Side-chain changes in a minibinder designed against DndE

The target is the DNA sulfur modification protein DndE from Aquificae, or possibly one domain of it.

Target sequence: MKFNRIILDKKISQKLFILKGRTGLTPNILCRFGLILSLKDPTVPDPKWYKQDGQELMRHVLLGDLDTILICLFKQRAYRDGVNLKDEKLLLELFRAHINRGAELLYNRIKNLSSIKELIDL

Starting minibinder: MSEEEKEKLFKLAAELLEIYMIIEAYENKGELPPSLKKLAKEIKKTIAELKKDFKAYMDEDDEKAEEKFIKRLMKFMEDMPKFRKKIKKELKK

This is the structural model for those sequences.
């Protein structure tokens, strides 16, 4: 899957900024936690829910040293959802949707750094 | 491998990655309890090994590389309940 950056919805970017204040974690780290939470959610996020008018995240900042593992987990979820893994445009749209939805789910669950450990139980 | 078994390994990989990221977040904040330092070392080593295996085998023969990656995850499956239990216990605050 090929991309150099993603652009988040402005409302999601604002929630990540609030989460940074709550947890002391940067938006890129928060997005990684959110991505896993979204991949475990039984529903498929709709790319049309989110605009591309907010924070820009370079791929290497967003995924860091976990790039290969996180992309693999996403592709396995997409495969399970019946997505053609050769449809690169749809894969990128869904990945961006999962990042946005994940940050939203995290915002709703996480009140401070201590709350992060609760993700283990999901 | 069956689709059911792939689903179990997906969940296992997600859990391992969550534990790793939680440990890293607490370490970066200087808040990781000393009682978890040995476990943190074990988890970091496991992640480093999985990254190497995955990178080495995902080049051109994705099916074969995926099977080997899954096999290494199964190697650590027995320890996952122990890791989860210890994390929950030591991070109660």
């Amino acid at each position: 899957m090929k991309f150099n950056r993603i652009i988040l919805d402005k409302k999601i970017s604002q929630k990540l900024f609030i989460l940074k204040g709550r947890t002391g974690l940067t938006p890129n780290i928060l997005c990684r936690f959110g991505l896993i939470l979204s991949l475990k959610d039984p529903t498929v996020p709709d790319p049309k829910w989110y605009k591309q008018d907010g924070q820009e995240l370079m791929r290497h900042v967003l995924l860091g040293d976990l790039d290969t593992i996180l992309i693999c987990l996403f592709k396995q979820r997409a495969y399970r959802d019946g997505v053609n893994l050769k449809d690169e445009k749809l894969l990128l749209e869904l990945f961006r949707a999962h990042i946005n939805r994940g940050a939203e789910l995290l915002y709703n669950r996480i009140k401070n750094l201590s709350s992060i450990k609760e993700l283990i139980d999901l | 491998m069956s689709e059911e078994e792939k689903e179990k390994l997906f969940k296992l990989a997600a859990e391992l990655l969550e534990i790793y990221m939680i440990i890293e977040a607490y370490e970066n904040k200087g808040e990781l309890p000393p009682s978890l330092k040995k476990l943190a070392k074990e988890i970091k080593k496991t992640i480093a090994e999985l990254k190497k295996d995955f990178k080495a085998y995902m080049d051109e023969d994705d099916e074969k590389a995926e099977e080997k990656f899954i096999k290494r995850l199964m190697k650590f499956m027995e320890d996952m309940p122990k890791f989860r239990k210890k994390i929950k216990k030591e991070l109660k605050k």

All structures and binding effects described here are computed predictions, not experimental findings.

Round 1 makes the change E18M in the binder's first helix, where the glutamate lies against the target's I36 and L119 and forms a salt bridge with its K40. The change is predicted to improve binding, and this design becomes the template, the running best on which later rounds are built. Methionine gives up the salt bridge, keeps I36 and L119, and reaches target F33. These neighbors are hydrophobic, so a flexible nonpolar chain probably suits them better than a carboxylate, which is costly to strip of water.

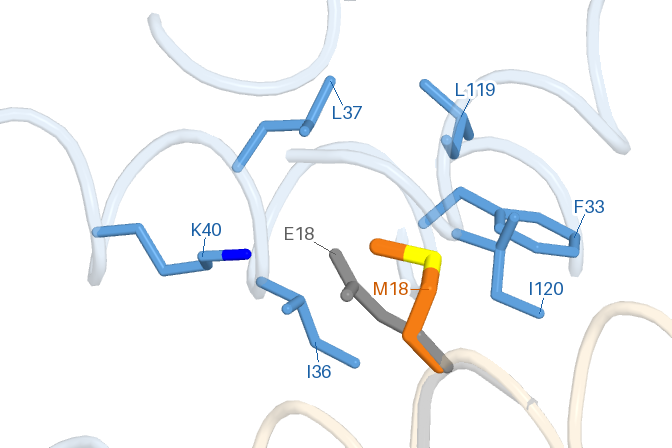
E18M beside target F33, I36, K40 and L119, with the old side chain in gray, the new one in orange and the target's residues in blue. Only one of the repeated predictions is pictured each time, with dashes for its possible hydrogen bonds; the description keeps to bonds found in a majority of the models.

Round 2 combines E7K, I19L and M21G in the first helix. E7 pairs with target R80 and hydrogen-bonds to Q76, I19 touches I120, and M21 lies among R32, F33, I36 and L66. Together the changes are predicted to impair binding severely. L19 still meets I120, but K7 finds no lasting partner and G21 only grazes F33. A lost salt bridge, an emptied hydrophobic site and glycine's weak preference for helices could all contribute.

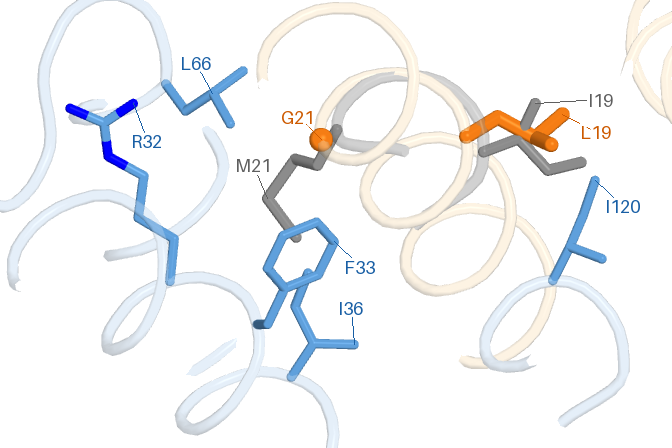
M21G and I19L with target R32, F33, I36, L66 and I120.

Round 3 tries I87K in the third helix, at a position resting on target I120. This is computed to be unfavorable. Lysine still reaches I120, but it brings a charge to a nonpolar contact, and its slender chain is probably a poorer partner than branched isoleucine.

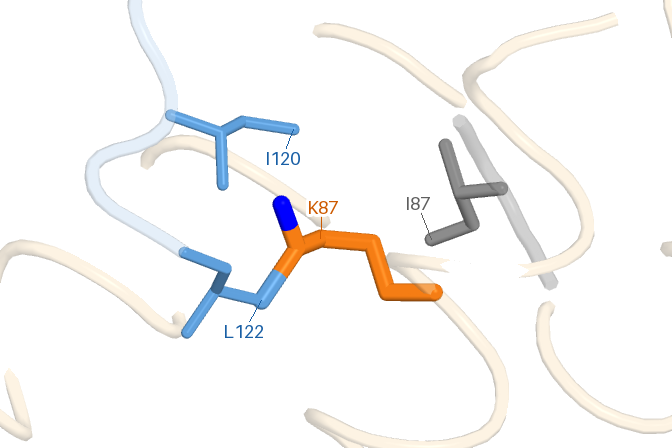
I87K near target I120 and L122.

In round 4, A13P alters a first-helix residue at the fringe of target L73, while K88M replaces a third-helix lysine that touches I120 and forms a salt bridge with D121. The pair is expected to reduce affinity sharply. P13 remains peripheral, and M88 leaves both former partners for target K117. Proline lacks the amide hydrogen needed within a helix and may distort it, though its effect cannot be separated from the loss of the salt bridge.

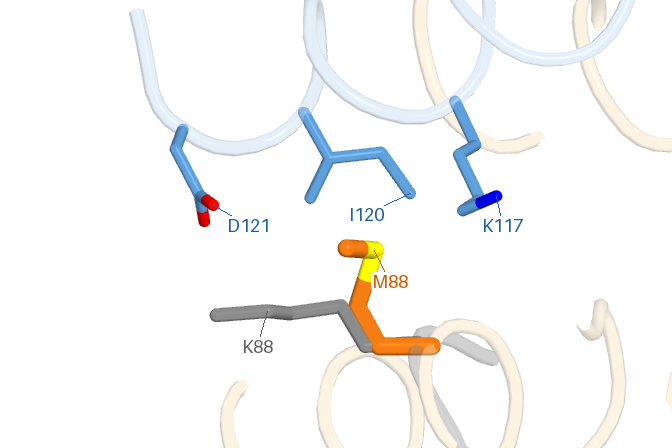
K88M with target K117, I120 and D121.

Round 5 tests Y26H near the end of the first helix. The tyrosine lies against target L113 and K117 and hydrogen-bonds to the backbone of L113. The change is predicted to be harmless but brings no gain, so the template stays. Histidine retains only the packing against L113, which suggests that the hydrogen bond and the K117 contact are dispensable here.

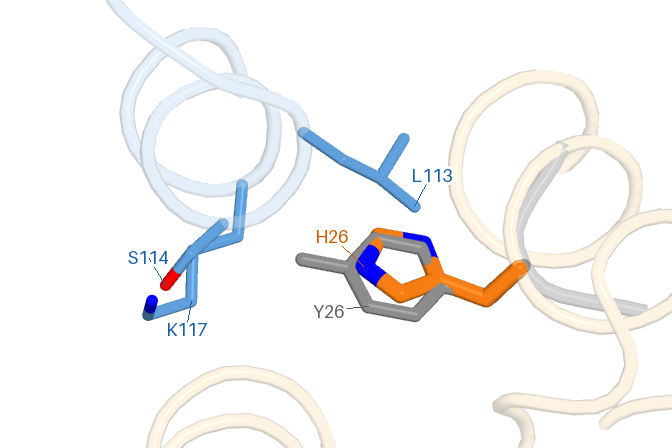
Y26H beside target L113, S114 and K117.

Round 6 joins Y26H to M21G, again altering the residue beside target L113 and the one among R32, F33, I36 and L66. This combination is predicted to be highly damaging. G21 hardly reaches F33, H26 hardly reaches L113, and the binder's L17 loses target I36. Because Y26H alone is computed to be neutral, M21G is the likely cause, here and perhaps in round 2. Glycine has no side chain to fill the space that methionine occupies.

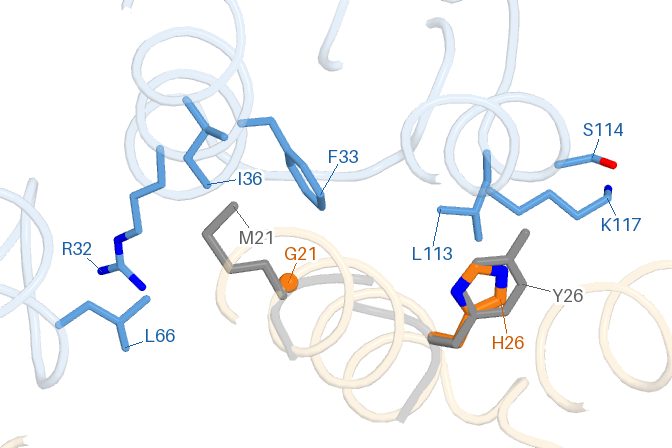
M21G and Y26H with target R32, F33, I36, L66, L113 and K117.

Round 7 makes one change in each helix: K29M, F54I and R84K. K29 touches target G24 and L113, F54 touches I69 and C72, and R84 touches I120. The set is computed to be favorable, and all three changes enter the template. Each position keeps its partners, while M29 adds target L25, I54 adds T68, and K84 hydrogen-bonds to the backbone of I120. An uncharged chain between two leucines is a plausible gain, but no single change can be credited.

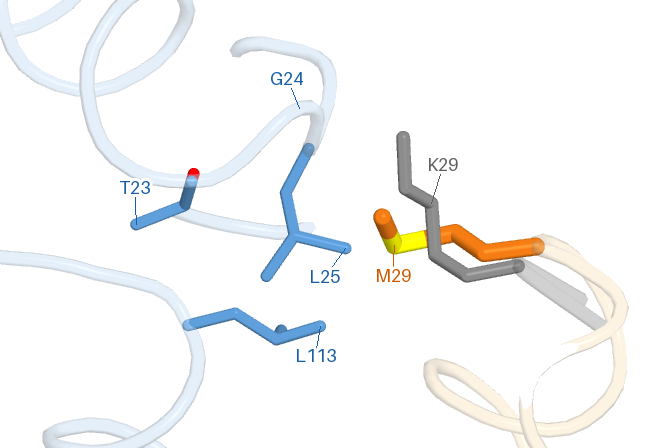
K29M with target T23, G24, L25 and L113.

Round 8 pairs F10L with E24D in the first helix. F10 sits among target L39, L73, Q76 and R77, and E24 lies close to the like-charged D65. The result is predicted to impair binding, and the binder adopts a different pose. L10 now meets target L113, far from its former partners, and D24 pairs with K40. The aromatic ring may help hold the original placement, although with two changes and a new pose this is uncertain.

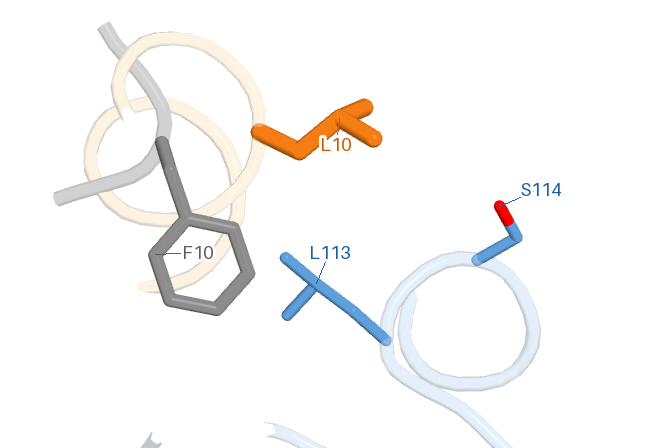
F10L near target L113 and S114, with the old binder laid onto the new pose.

In round 9, K55I changes a second-helix residue that only brushes target T68. It comes with L91A in the binder's tail, where leucine lies against target K117 and makes a backbone hydrogen bond to it. A large loss of affinity is expected. I55 stays marginal, A91 touches K117 without the hydrogen bond, and the binder's I19 and K88 both lose I120. The smaller residue may loosen this end of the interface, but K55I could share responsibility.

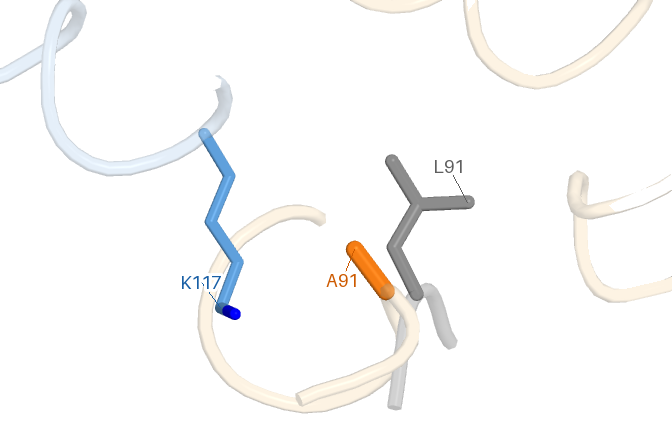
L91A beside target K117.

Round 10 introduces E15D and I22Y in the first helix. E15 has no persistent partner, whereas I22 fits among target F33, K117 and I120. The two are computed to be strongly unfavorable. D15 gains a salt bridge with target K40 and Y22 adds I116, yet elsewhere the binder's L17 loses L66, Y26 loses K117 and K88 loses I120. The bulky ring may wedge the surfaces apart, and aspartate may weaken the helix.

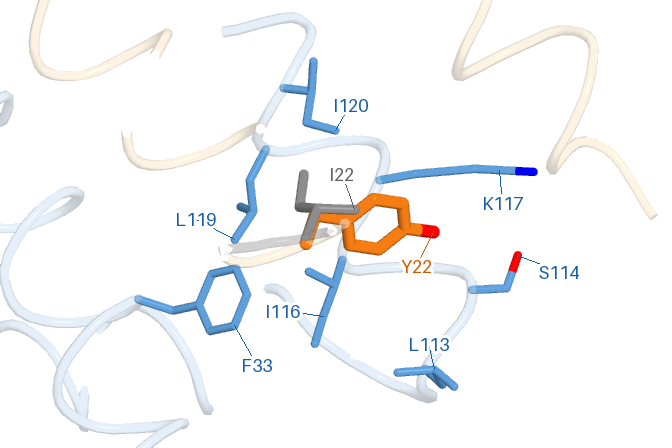
I22Y with target F33, I116, K117 and I120.

Round 11 brings together E15R, L17F and K88L. E15 is free of the target, L17 contacts its I36, L66 and I69, and K88 contacts I120 and pairs with D121. The combination is predicted to be harmful. R15 only skims target L122, F17 trades I36 and L66 for L73, and L88 lies on K117 and I120, leaving the D121 salt bridge to the binder's K84. The binder's I47 and I54 also lose target I69, so the larger ring may be crowding out the second helix, though it is not tested alone.

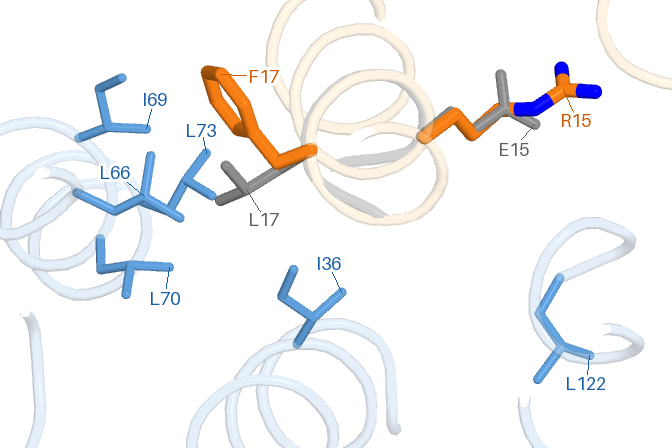
L17F and E15R with target I36, L66, I69, L73 and L122.

Round 12 makes A14G, at a first-helix position touching target K40, and K93V, at the binder's terminus on the margin of S114 and K117. These are predicted to be tolerated without benefit, and neither is kept. G14 has only faint contact with target I36 and L73, while V93 meets L113 and forms a backbone hydrogen bond to K117. Either both effects are small or they cancel.

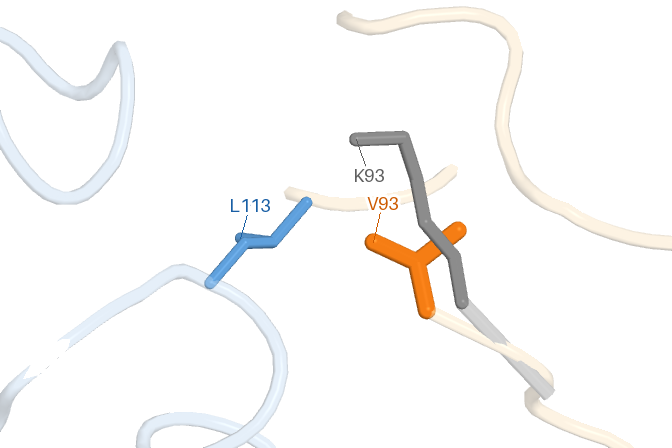
K93V near target L113.

Round 13 places two leucines in the first helix, K6L and A14L. K6 makes no regular contact with the target, and A14 touches only its K40. The pair is expected to enhance affinity and is carried into the template. L6 remains off the interface, but L14 spans target I36, L39 and K40, and the binder's A13 now rests on L73. Leucine probably fills hydrophobic space that alanine leaves open, although an indirect contribution from K6L is possible.

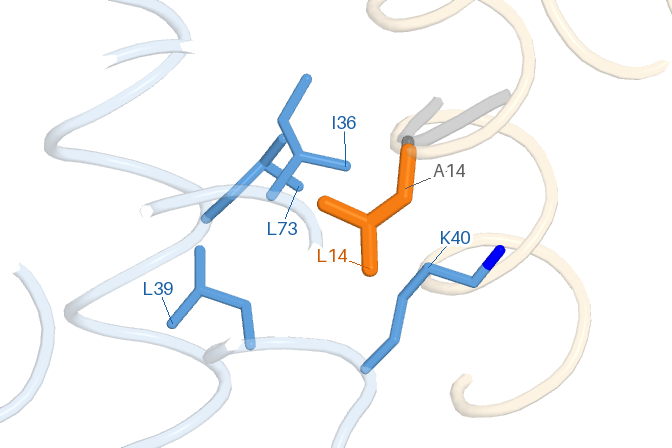
A14L among target I36, L39, K40 and L73.

Round 14 tests F10Y, adding a hydroxyl to the ring that contacts target L73, Q76 and R77. Predicted binding is essentially unchanged, and the template keeps phenylalanine. Y10 hydrogen-bonds to the backbone of L73 and retains Q76, but loses R77, while the binder's E7 packs less closely against R80. The gain and the losses appear to balance.

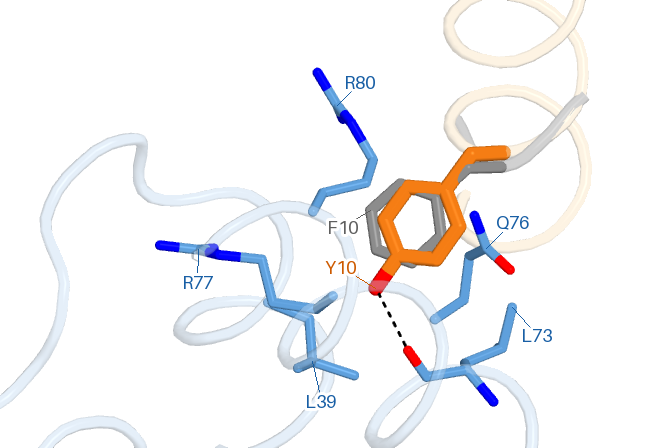
F10Y with target L73, Q76, R77 and R80.

Round 15 combines F10Y, Y26H and K55E. F10 contacts target L73, Q76 and R77, Y26 contacts L113 and K117, and K55 is at the edge of T68. Together they are computed to be unfavorable. Y10 and E55 hydrogen-bond to L73 and T68 respectively, but H26 nearly leaves L113, the binder's I19 and K84 lose interactions with I120, and its M58 loses C72. The first two changes are each neutral alone, Y26H on an earlier template, so the charge reversal at 55 or an accumulation of small losses may be responsible.

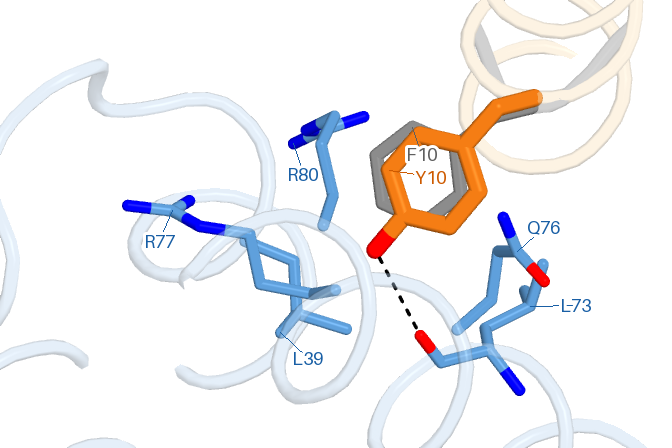
F10Y with target L39, L73, Q76, R77 and R80.

Round 16 consists of E5D, I47S and K92S. E5 is away from the target, I47 in the second helix rests on target I69, and K92 just approaches K117. The set is expected to reduce affinity. Positions 5 and 92 stay peripheral, whereas S47 largely withdraws from I69 and the binder's L17 loses L73. Replacing a hydrophobic contact with a small polar residue is the simplest explanation, though the other changes are not excluded.

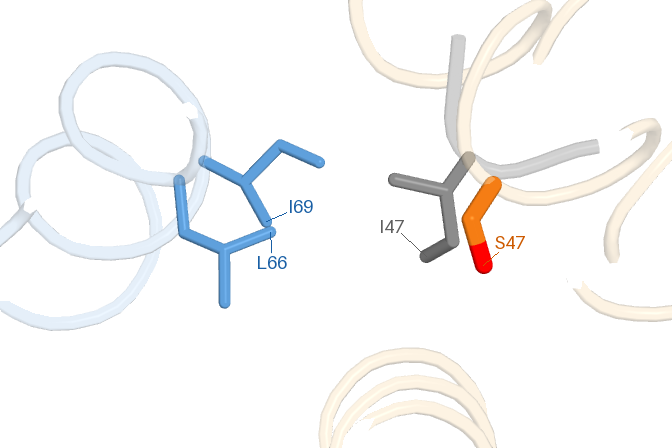
I47S near target L66 and I69.

In round 17, L17I alters the branching of a side chain lying among target I36, L66, I69 and L73. It is predicted to be tolerated, with no advantage over the template. Isoleucine keeps I36 and I69 and gives up L66 and L73, while the binder's L14 picks up L73. That compensation may explain why an aliphatic residue of equal size serves about as well.

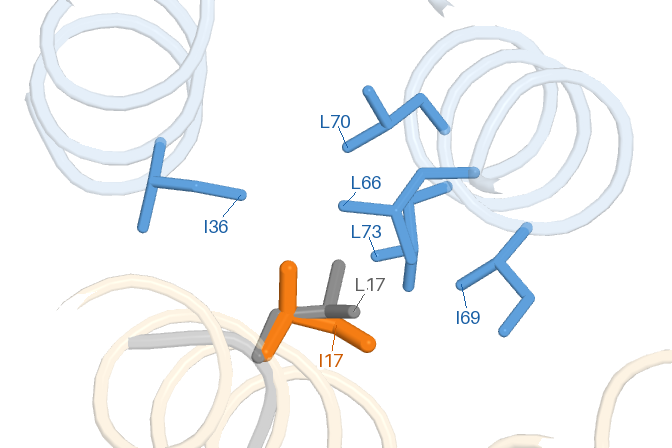
L17I with target I36, L66, I69 and L73.

Round 18 reverses a first-helix charge with E24R, at a position that has no consistent target contact in the template. The change is computed to be neutral and is not adopted. R24 comes only loosely near target D65, the binder's Y20 gains a hydrogen bond to D65, and its M21 loses I36. Opposite charges that fail to form a close pair probably offer little.

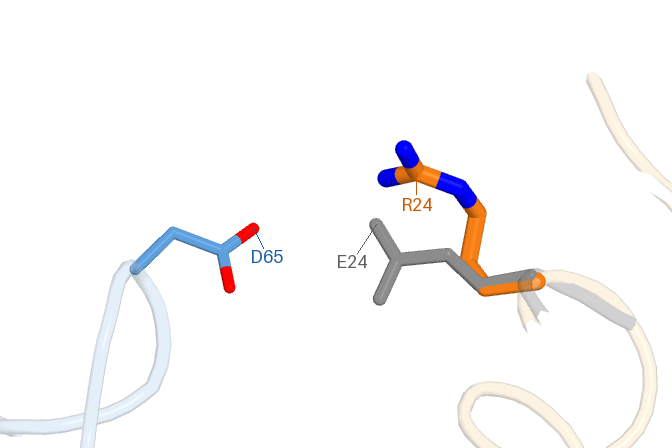
E24R near target D65.

The best design is the template from round 13, carrying K6L, A14L, E18M, K29M, F54I and R84K. It is predicted to bind far better than the starting design, with a confidently modelled interface.

Final sequence: MSEEELEKLFKLALELLMIYMIIEAYENMGELPPSLKKLAKEIKKTIAELKKDIKAYMDEDDEKAEEKFIKRLMKFMEDMPKFKKKIKKELKK

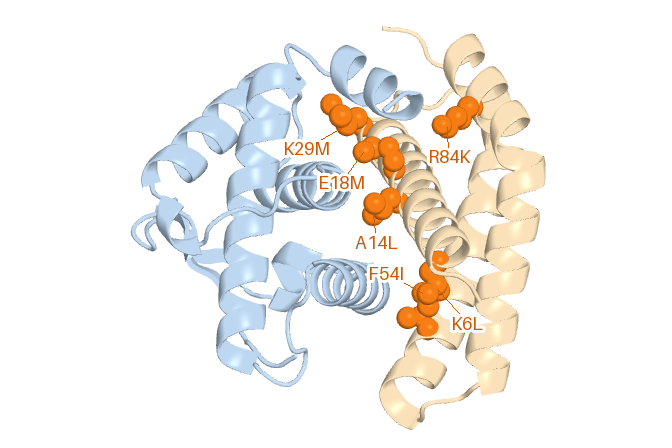
The final complex, with the target in pale blue, the binder in pale orange and side chains that differ from the start as orange spheres.

The predictions favor a binder whose first helix lays nonpolar side chains along the target's F33, I36, L39, L66, I69 and L73. That means phenylalanine or tyrosine at binder position 10, leucine at 14, leucine or isoleucine at 17, methionine at 18 and 21, and a compact isoleucine at 22. Of these, methionine at 18 has the most direct support, outperforming a salt-bridged glutamate. Around this core, the favored design sets binder M29 against target L25 and L113, I47 and I54 against the T68 to C72 stretch, I87 against I120, and L91 against K117. It also keeps salt bridges from binder E7 to target R80 and from binder K88 to target D121.

The predictions disfavor glycine at binder position 21 and lysine at 87. On weaker evidence from combined changes, they also argue against proline within the first helix, aromatic rings at 17 or 22, and smaller side chains at 10, 47 or 91. Extra hydrogen bonds or salt bridges bring no predicted gain in the rounds where they come at the expense of hydrophobic packing.